# Nanobody substitutions at a helical site on Imm1

The target is the immunity protein Imm1 from Actinomycetes. Its site comprises one face of a helix and a neighbouring loop, and the binder is a 126-residue nanobody. All structures and binding effects described here are inferred by computation, not observed.

Target sequence: MGVSLYYTARRATPLTDAELTAVGQVVDTYNANAPFSLEEEGLYLYDRLESGTVLDGSTKLPTADDRAVPSLVHWLAGITALRSAVPDAHWTFTLDDYEIDWDDHTGYHLPGLAD

Starting nanobody: EVQLVESGGGLVQAGDSLRLSCTASGRIEVTYAMAWFRQAPGKEREFVSVIGLYSGTTDYADSVRGRFSISADSAKNTVYLQMNSLKPEDTAVYYCAVLGRSGSYFSRPPESYGHWGQGTQVTVSS

Backbone model:
């Protein structure tokens, strides 16, 4: 059974041109530099968004533990950067149904993972 | 409202070079990768090359690796395809495409690409 990350940004106004560019840069950069990038999924952004949603996406973690942990560490940093590109929105970031906590200084983090 | 405009095609001799360009204009929601595909008469559209606009990461079909080079100018939303040592089998309409938001970063199937140009003809005579 696979485990996935889900990330959503909600606000009433569309992304600005600058935000679109910044989001593209984050997705491209983090996908290009991901562990196992040739073998495993990168960040996806859905093209059909509900009203009031400006970003919505997911990525599936590798099933092997020795791949899953490095990927998770990488995506925590990636979604932190993604949120920073669109800061005027309500963000939800989950590991399956577990909501990942945001810290204003360090970004997204999980208990017992790298600090 | 998004437009992809290819240019640089033409008729050349085997062994010659051509440089294609493709510029995206208008509103594209999120764009991070652009690709070239080609389609010869009676054949399916096939992947040629892709580049990450900001990372510069590239991939190539085996049939063109070492002969074609893709590059990008992200400030202008433009990609280039330098085609060297052209062969008659490179004859095709070359299409520029933008990776869709539902596609994989390294996706080669044309279904992963959301917006397409009109194409530019490249003809290589022997």
């Amino acid at each position: 059974m696979g485990v996935s990350l889900y990330y959503t940004a909600r606000r009433a106004t569309p992304l600005t041109d600058a935000e679109l560019t910044a989001v593209g840069q984050v997705v491209d950069t983090y996908n290009a530099n991901a562990p196992f990038s040739l073998e495993e999924e990168g960040l996806y952004l859905y093209d059909r968004l509900e009203s009031g949603t400006v970003l919505d996406g997911s990525t599936k973690l590798p099933t092997a533990d020795d791949r899953a942990v490095p990927s998770l560490v990488h995506w925590l940093a990636g979604i932190t950067a993604l949120r920073s590109a669109v800061p005027d929105a309500h963000w939800t970031f989950t590991l399956d149904d577990y909501e990942i906590d945001w810290d204003d200084h360090t970004g997204y983090h999980l208990p017992g993972l790298a600090d | 409202e998004v437009q992809l405009v290819e240019s640089g095609g033409g008729l050349v001799q085997a062994g010659d070079s051509l440089r294609l360009s493709c510029t995206a204009s208008g509103r594209i929601e999120v764009t991070y990768a652009m690709a070239w595909f080609r389609q010869a008469p009676g054949k399916e559209r096939e992947f040629v090359s892709v580049i990450g606009l900001y990372s510069g990461t590239t991939d190539y079909a085996d049939s063109v690796r070492g002969r074609f080079s893709i590059s990008a100018d992200s400030a202008k939303n433009t990609v280039y395809l330098q085609m060297n040592s052209l062969k008659p089998e490179d004859t095709a309409v070359y299409y520029c495409a933008v990776l869709g938001r539902s596609g994989s970063y390294f996706s080669r199937p044309p279904e992963s690409y959301g917006h397409w140009g009109q194409g530019t003809q490249v003809t290589v005579s022997s």

Numbering is sequential along each chain and follows no antibody scheme. Each variant is made from the best design so far, called the parent.

## Contacts around target Asp28

The first variant changes binder Tyr32 to Lys in CDR1 and Leu53 to Arg in CDR2. Tyr32 rests against target Gly24, Val27 and Asp28, and the Leu53 backbone hydrogen-bonds to Asp28. Judged against the parent, the predicted hold is far looser. No reliable pose emerges, perhaps because flexible, charged side chains cannot replace aromatic and aliphatic packing.

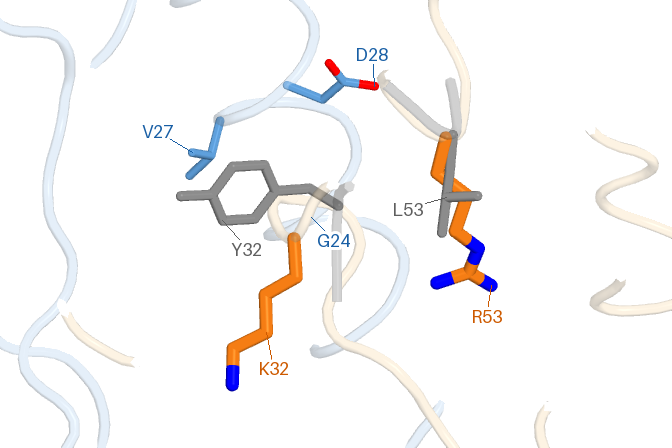
Tyr32 to Lys and Leu53 to Arg on the parent's pose, with old side chains gray, new ones orange, and target Gly24, Val27 and Asp28 blue. Each close-up shows one of several predicted models, with close polar atoms joined by dashes; the discussion ignores those that don't recur across predictions.

Binder Ser55 to Tyr in CDR2 accompanies Tyr105 to Pro in CDR3. Both original residues hydrogen-bond to target Asp28, and Tyr105 also contacts target Asn31 and Ala32. The variant is predicted to underperform the parent badly. Its placement is uncertain, plausibly because the carboxylate loses well-positioned hydroxyl partners.

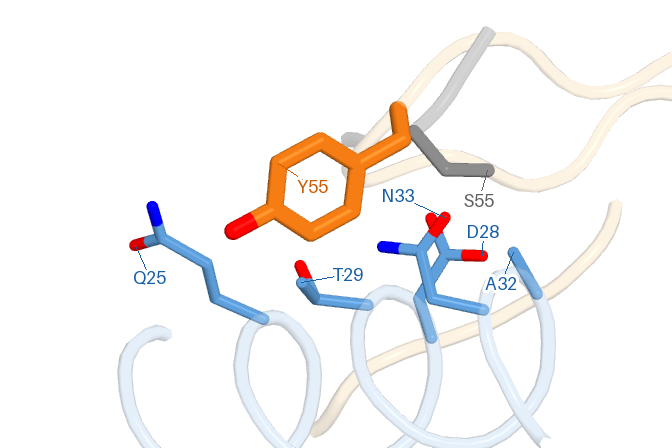
Ser55 to Tyr on the parent's pose, near target Asp28, Thr29 and Ala32.

Binder Tyr54 to Arg is paired with Arg101 to Phe. Tyr54 lies across target Thr21, Gly24, Gln25 and Asp28, while Arg101 meets target Asp47. Predicted affinity is greatly decreased. No dependable pose remains, and losing the ring's broad cover of the helix is one possible cause.

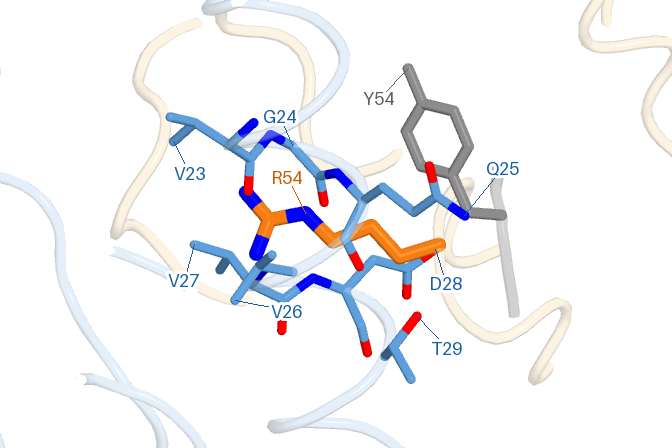
Tyr54 to Arg on the parent's pose, beside target Gly24, Gln25 and Asp28.

Binder Val30 to Ile enlarges a contact with target Val23 and Leu45, while Ser55 to Val replaces a hydroxyl bonded to target Asp28. Under these substitutions, predicted affinity goes down. The pose is unresolved; crowding at position 30 or valine's inability to form a side-chain hydrogen bond could be responsible.

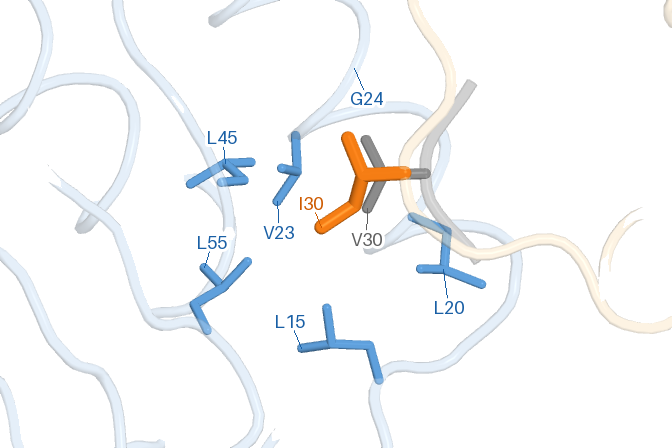
Val30 to Ile among target Leu20, Val23 and Leu45.

## The rim and the helix face

Binder Glu29 to Ser comes with Phe106 to Leu. Glu29 grazes target Leu20, and Phe106 leans on target Leu38. The modelled hold is firmer than the parent's, and both substitutions carry forward. Ser29 lightly touches target Leu20 and Asp47, Leu106 makes no lasting contact, and binder Ser102 now meets target Tyr44. Removing a negative charge near an acidic surface may help, although its effect is not isolated.

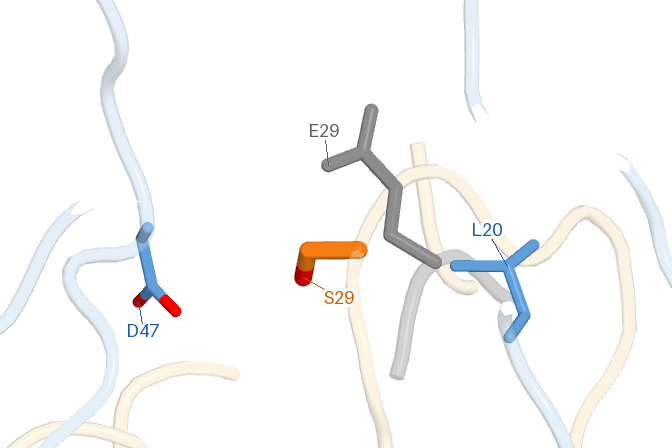
Glu29 to Ser near target Leu20 and Asp47.

Binder Tyr32 to Asn is combined with Arg101 to Leu. Tyr32 covers target Gly24, Val27 and Asp28, whereas Arg101 now only brushes target Tyr44 and Asp47. The variant is computed to underperform the parent. In a shifted pose, Asn32 keeps only Asp28, Leu101 reaches target Leu45, binder Tyr105 gains target Leu38, and binder Ser102 leaves Tyr44. Reduced helix coverage may outweigh the gains.

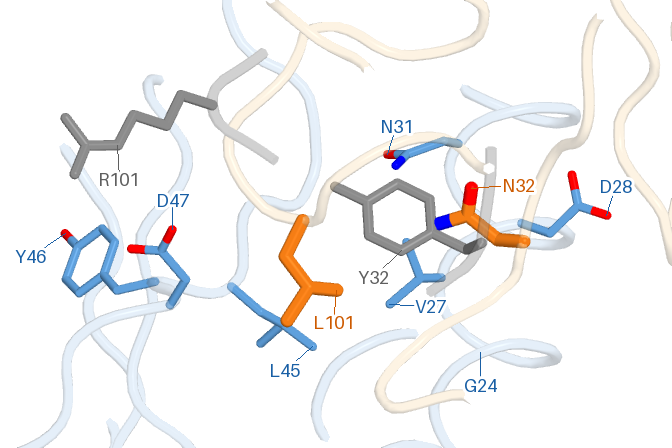
Tyr32 to Asn and Arg101 to Leu, with target Val27, Asp28, Leu45 and Asp47.

Binder Thr31 to Ile and Thr57 to Val alter residues that skim target Gly24 and Ala32, respectively. Predicted affinity is increased, and this variant becomes the parent. Both contacts stay marginal and binder Ser102 loses its packing against target Tyr44, so the contacts do not explain the gain.

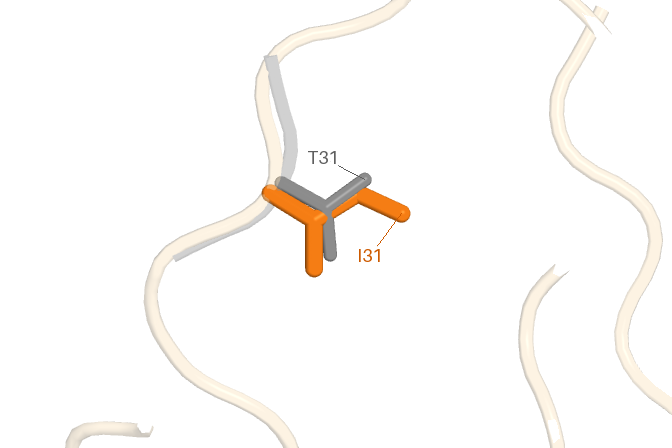
Thr31 to Ile, with no target residue close enough to draw.

Binder Ile28 to Thr and Val57 to Arg replace glancing contacts with target Leu20 and Ala32, respectively. Expected affinity holds about steady, and the parent is retained. Thr28 has no stable contact, while Arg57 lies against Ala32 and hydrogen-bonds to its backbone. These positions may be tolerant, or the effects may cancel.

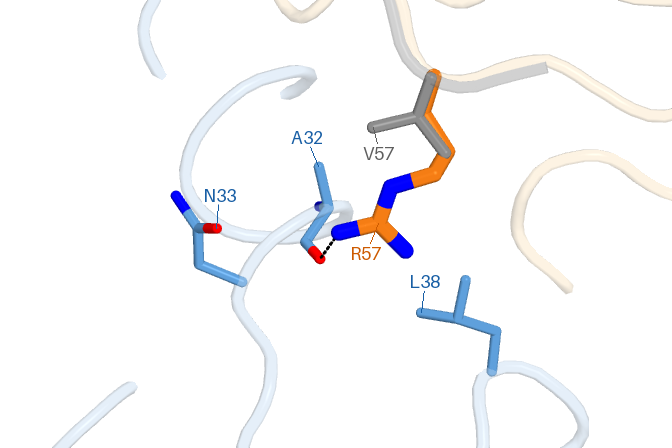
Val57 to Arg near target Ala32, Asn33 and Leu38.

## CDR2 at the helix and CDR3 at the loop

Binder Ser55 to Ile accompanies Gly103 to Leu. Ser55 bonds to target Asp28, and Gly103 shares a backbone hydrogen bond with target Gly42. The predicted hold is much looser than the parent's. No pose is well defined; isoleucine lacks the hydroxyl, and leucine may obstruct the close approach of the backbones.

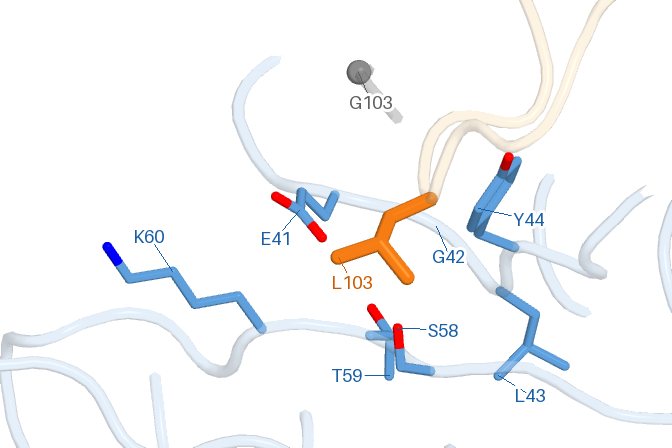
Gly103 to Leu on the parent's pose, beside target Glu41, Gly42 and Tyr44.

Binder Tyr54 to Glu replaces the ring spanning the helix, and Gly100 to Phe enlarges a residue just touching target Tyr44 and Leu45. The variant is predicted to fall far short of the parent. It cannot be placed reliably. Glutamate may be repelled by target Asp28, and phenylalanine may crowd the loop.

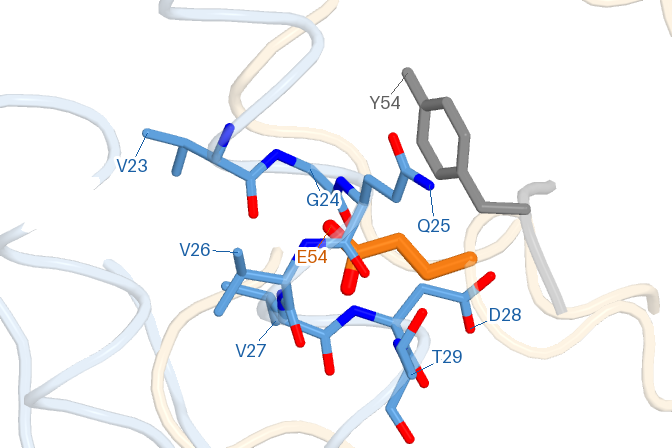
Tyr54 to Glu on the parent's pose, near target Gly24, Gln25 and Asp28.

Binder Val30 to Met and Gly100 to Tyr both add bulk near target Leu45, with Val30 also contacting target Val23. Computed affinity is sharply decreased. No convincing pose is found, which could reflect limited room between the helix and the loop.

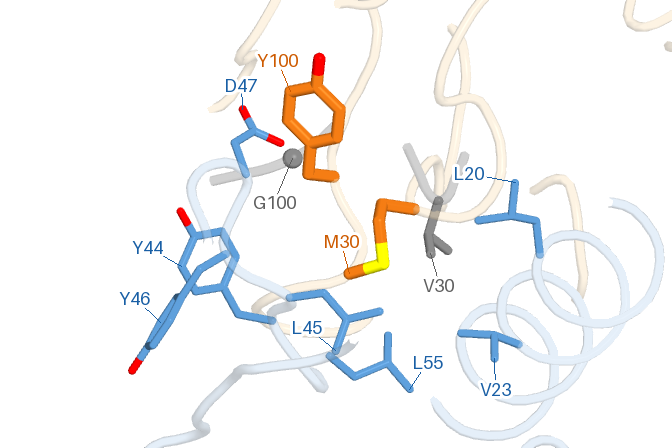
Val30 to Met and Gly100 to Tyr on the parent's pose, with target Val23, Tyr44 and Leu45.

Binder Gly52 to Phe joins Gly100 to Phe. The glycines lightly contact target Asp28 and the Tyr44–Leu45 segment, respectively. Under this pair, predicted affinity drops steeply. The binding geometry is uncertain; either position may need glycine's small size or backbone freedom.

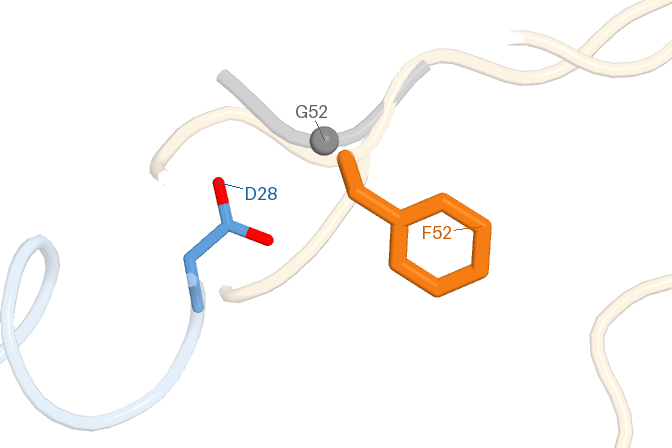
Gly52 to Phe on the parent's pose, beside target Asp28.

## Side chains across the three CDRs

Binder Ser29 to Leu and the reversion Ile31 to Thr affect faint contacts with target Leu20 and Gly24, respectively. The modelled hold is looser than the parent's. Leu29 sits against target Asp47, while Thr31 still grazes Gly24. A nonpolar group beside a carboxylate may be unfavorable, and the reversion may also contribute.

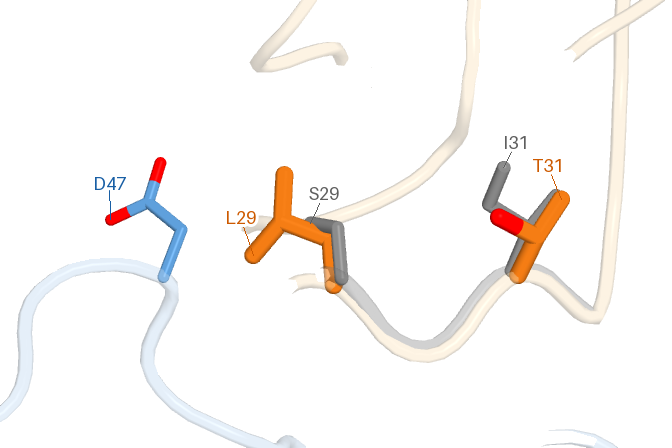
Ser29 to Leu and Ile31 to Thr, with target Asp47.

Binder Leu53 to Ser comes with Gly100 to Ala. Leu53 bonds through its backbone to target Asp28, and Gly100 skims target Tyr44 and Leu45. The variant is expected to underperform the parent by a wide margin. Its pose is undetermined. Leucine may support the shape of CDR2, or even a methyl group may be too much at position 100.

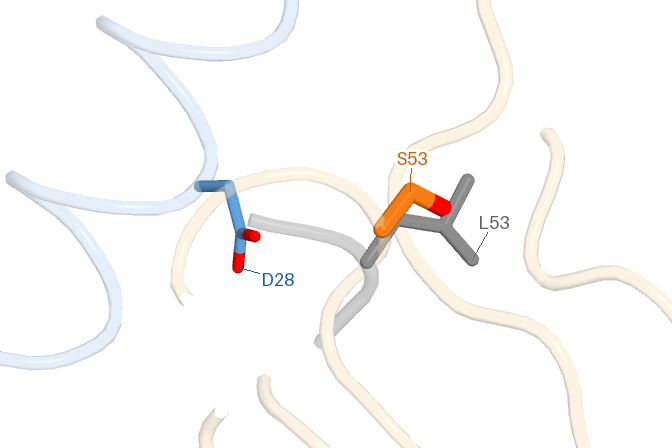
Leu53 to Ser beside target Asp28.

Binder Ile31 to Thr, next to target Gly24, is now paired with Leu53 to Ser, at the backbone bond to target Asp28. Predicted affinity is greatly decreased. Ser53 keeps that bond, but Thr31 has no steady contact and binder Val30 loses target Val23. Binder Ser104 and Tyr105 gain packing against target Leu38 and Asp28, respectively. Both Ser53 variants fare very poorly, suggesting a structural role for leucine, though neither isolates it.

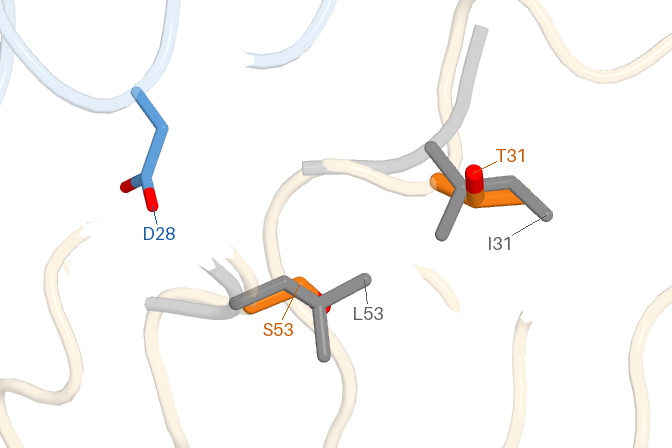
Leu53 to Ser and Ile31 to Thr, with target Asp28.

Binder Tyr54 to Leu and Ser55 to Thr alter the ring on the helix and the adjacent hydroxyl bonded to target Asp28. Computed affinity goes down markedly. No trustworthy pose results, suggesting that the flat ring, serine's compactness or both matter beyond general chemical similarity.

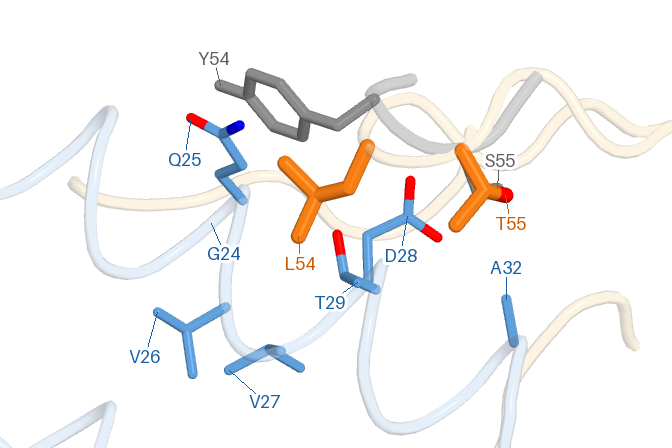
Tyr54 to Leu and Ser55 to Thr on the parent's pose, near target Gln25, Asp28 and Ala32.

Binder Arg101 to Leu is combined with Ser104 to Pro. Arg101 brushes target Tyr44, and Ser104 grazes target Ser37, Leu38 and Glu40. The predicted hold is firmer than the parent's, and both substitutions are kept. The pose shifts, setting Leu101 against target Val23 and Pro104 against Tyr44. Binder Val30 trades target Val23 and Leu45 for Leu20, and binder Tyr54 loses target Thr21. Binder Ser55 and Val57 gain packing against target Asp28 and Ala32, respectively. Nonpolar contact and a stiffer CDR3 may explain the gain. Leu101 also appears in the poorer Asn32 variant, so it does not guarantee improvement.

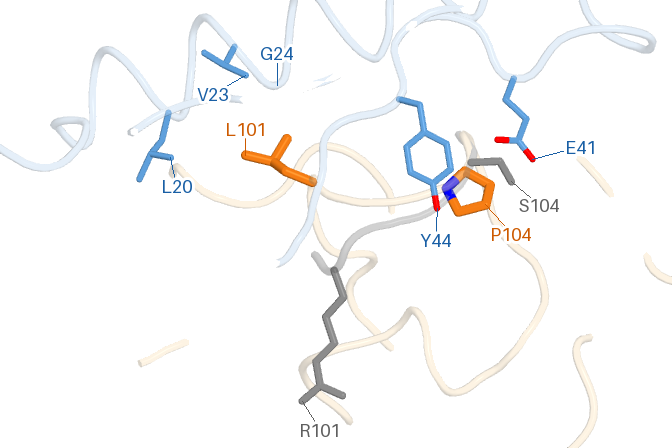
Arg101 to Leu and Ser104 to Pro near target Val23 and Tyr44, with the parent laid onto the new pose.

## The whole interface

The best design carries Glu29 to Ser, Thr31 to Ile, Thr57 to Val, Arg101 to Leu, Ser104 to Pro and Phe106 to Leu. It is predicted to bind far better than the starting nanobody, with a confidently modelled interface.

Final nanobody: EVQLVESGGGLVQAGDSLRLSCTASGRISVIYAMAWFRQAPGKEREFVSVIGLYSGVTDYADSVRGRFSISADSAKNTVYLQMNSLKPEDTAVYYCAVLGLSGPYLSRPPESYGHWGQGTQVTVSS

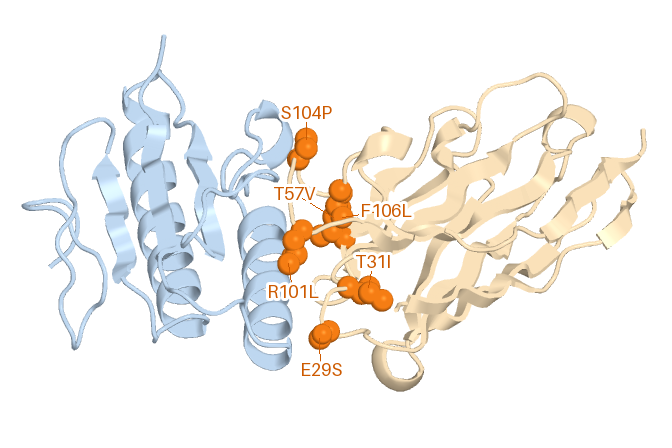
The final complex, with the target pale blue, the binder pale orange and side chains that differ from the start as orange spheres.

The predictions favor an interface centred on target Asp28, which takes hydrogen bonds from the backbone of binder residues 53 to 55 and from the Ser55 and Tyr105 hydroxyls. Binder Tyr32, Tyr54 and Tyr105 cover the helix with aromatic rings, and Leu53 is best retained.

Around this core, the favored design places nonpolar binder Val30, Val57, Leu101 and Pro104 against target Leu20, Ala32, Val23 and Tyr44, respectively, and keeps binder Ile31. Small, polar binder Ser29 meets target Asp17 and Thr21, binder Arg27 forms a salt bridge with Asp17, and binder Gly103 bonds to the target Leu45 backbone.

The predictions disfavor replacing the three tyrosines or Ser55, enlarging Val30, and adding side chains at binder Gly52, Gly100 or Gly103. Because every variant pairs two substitutions, each of these position-specific preferences remains an inference.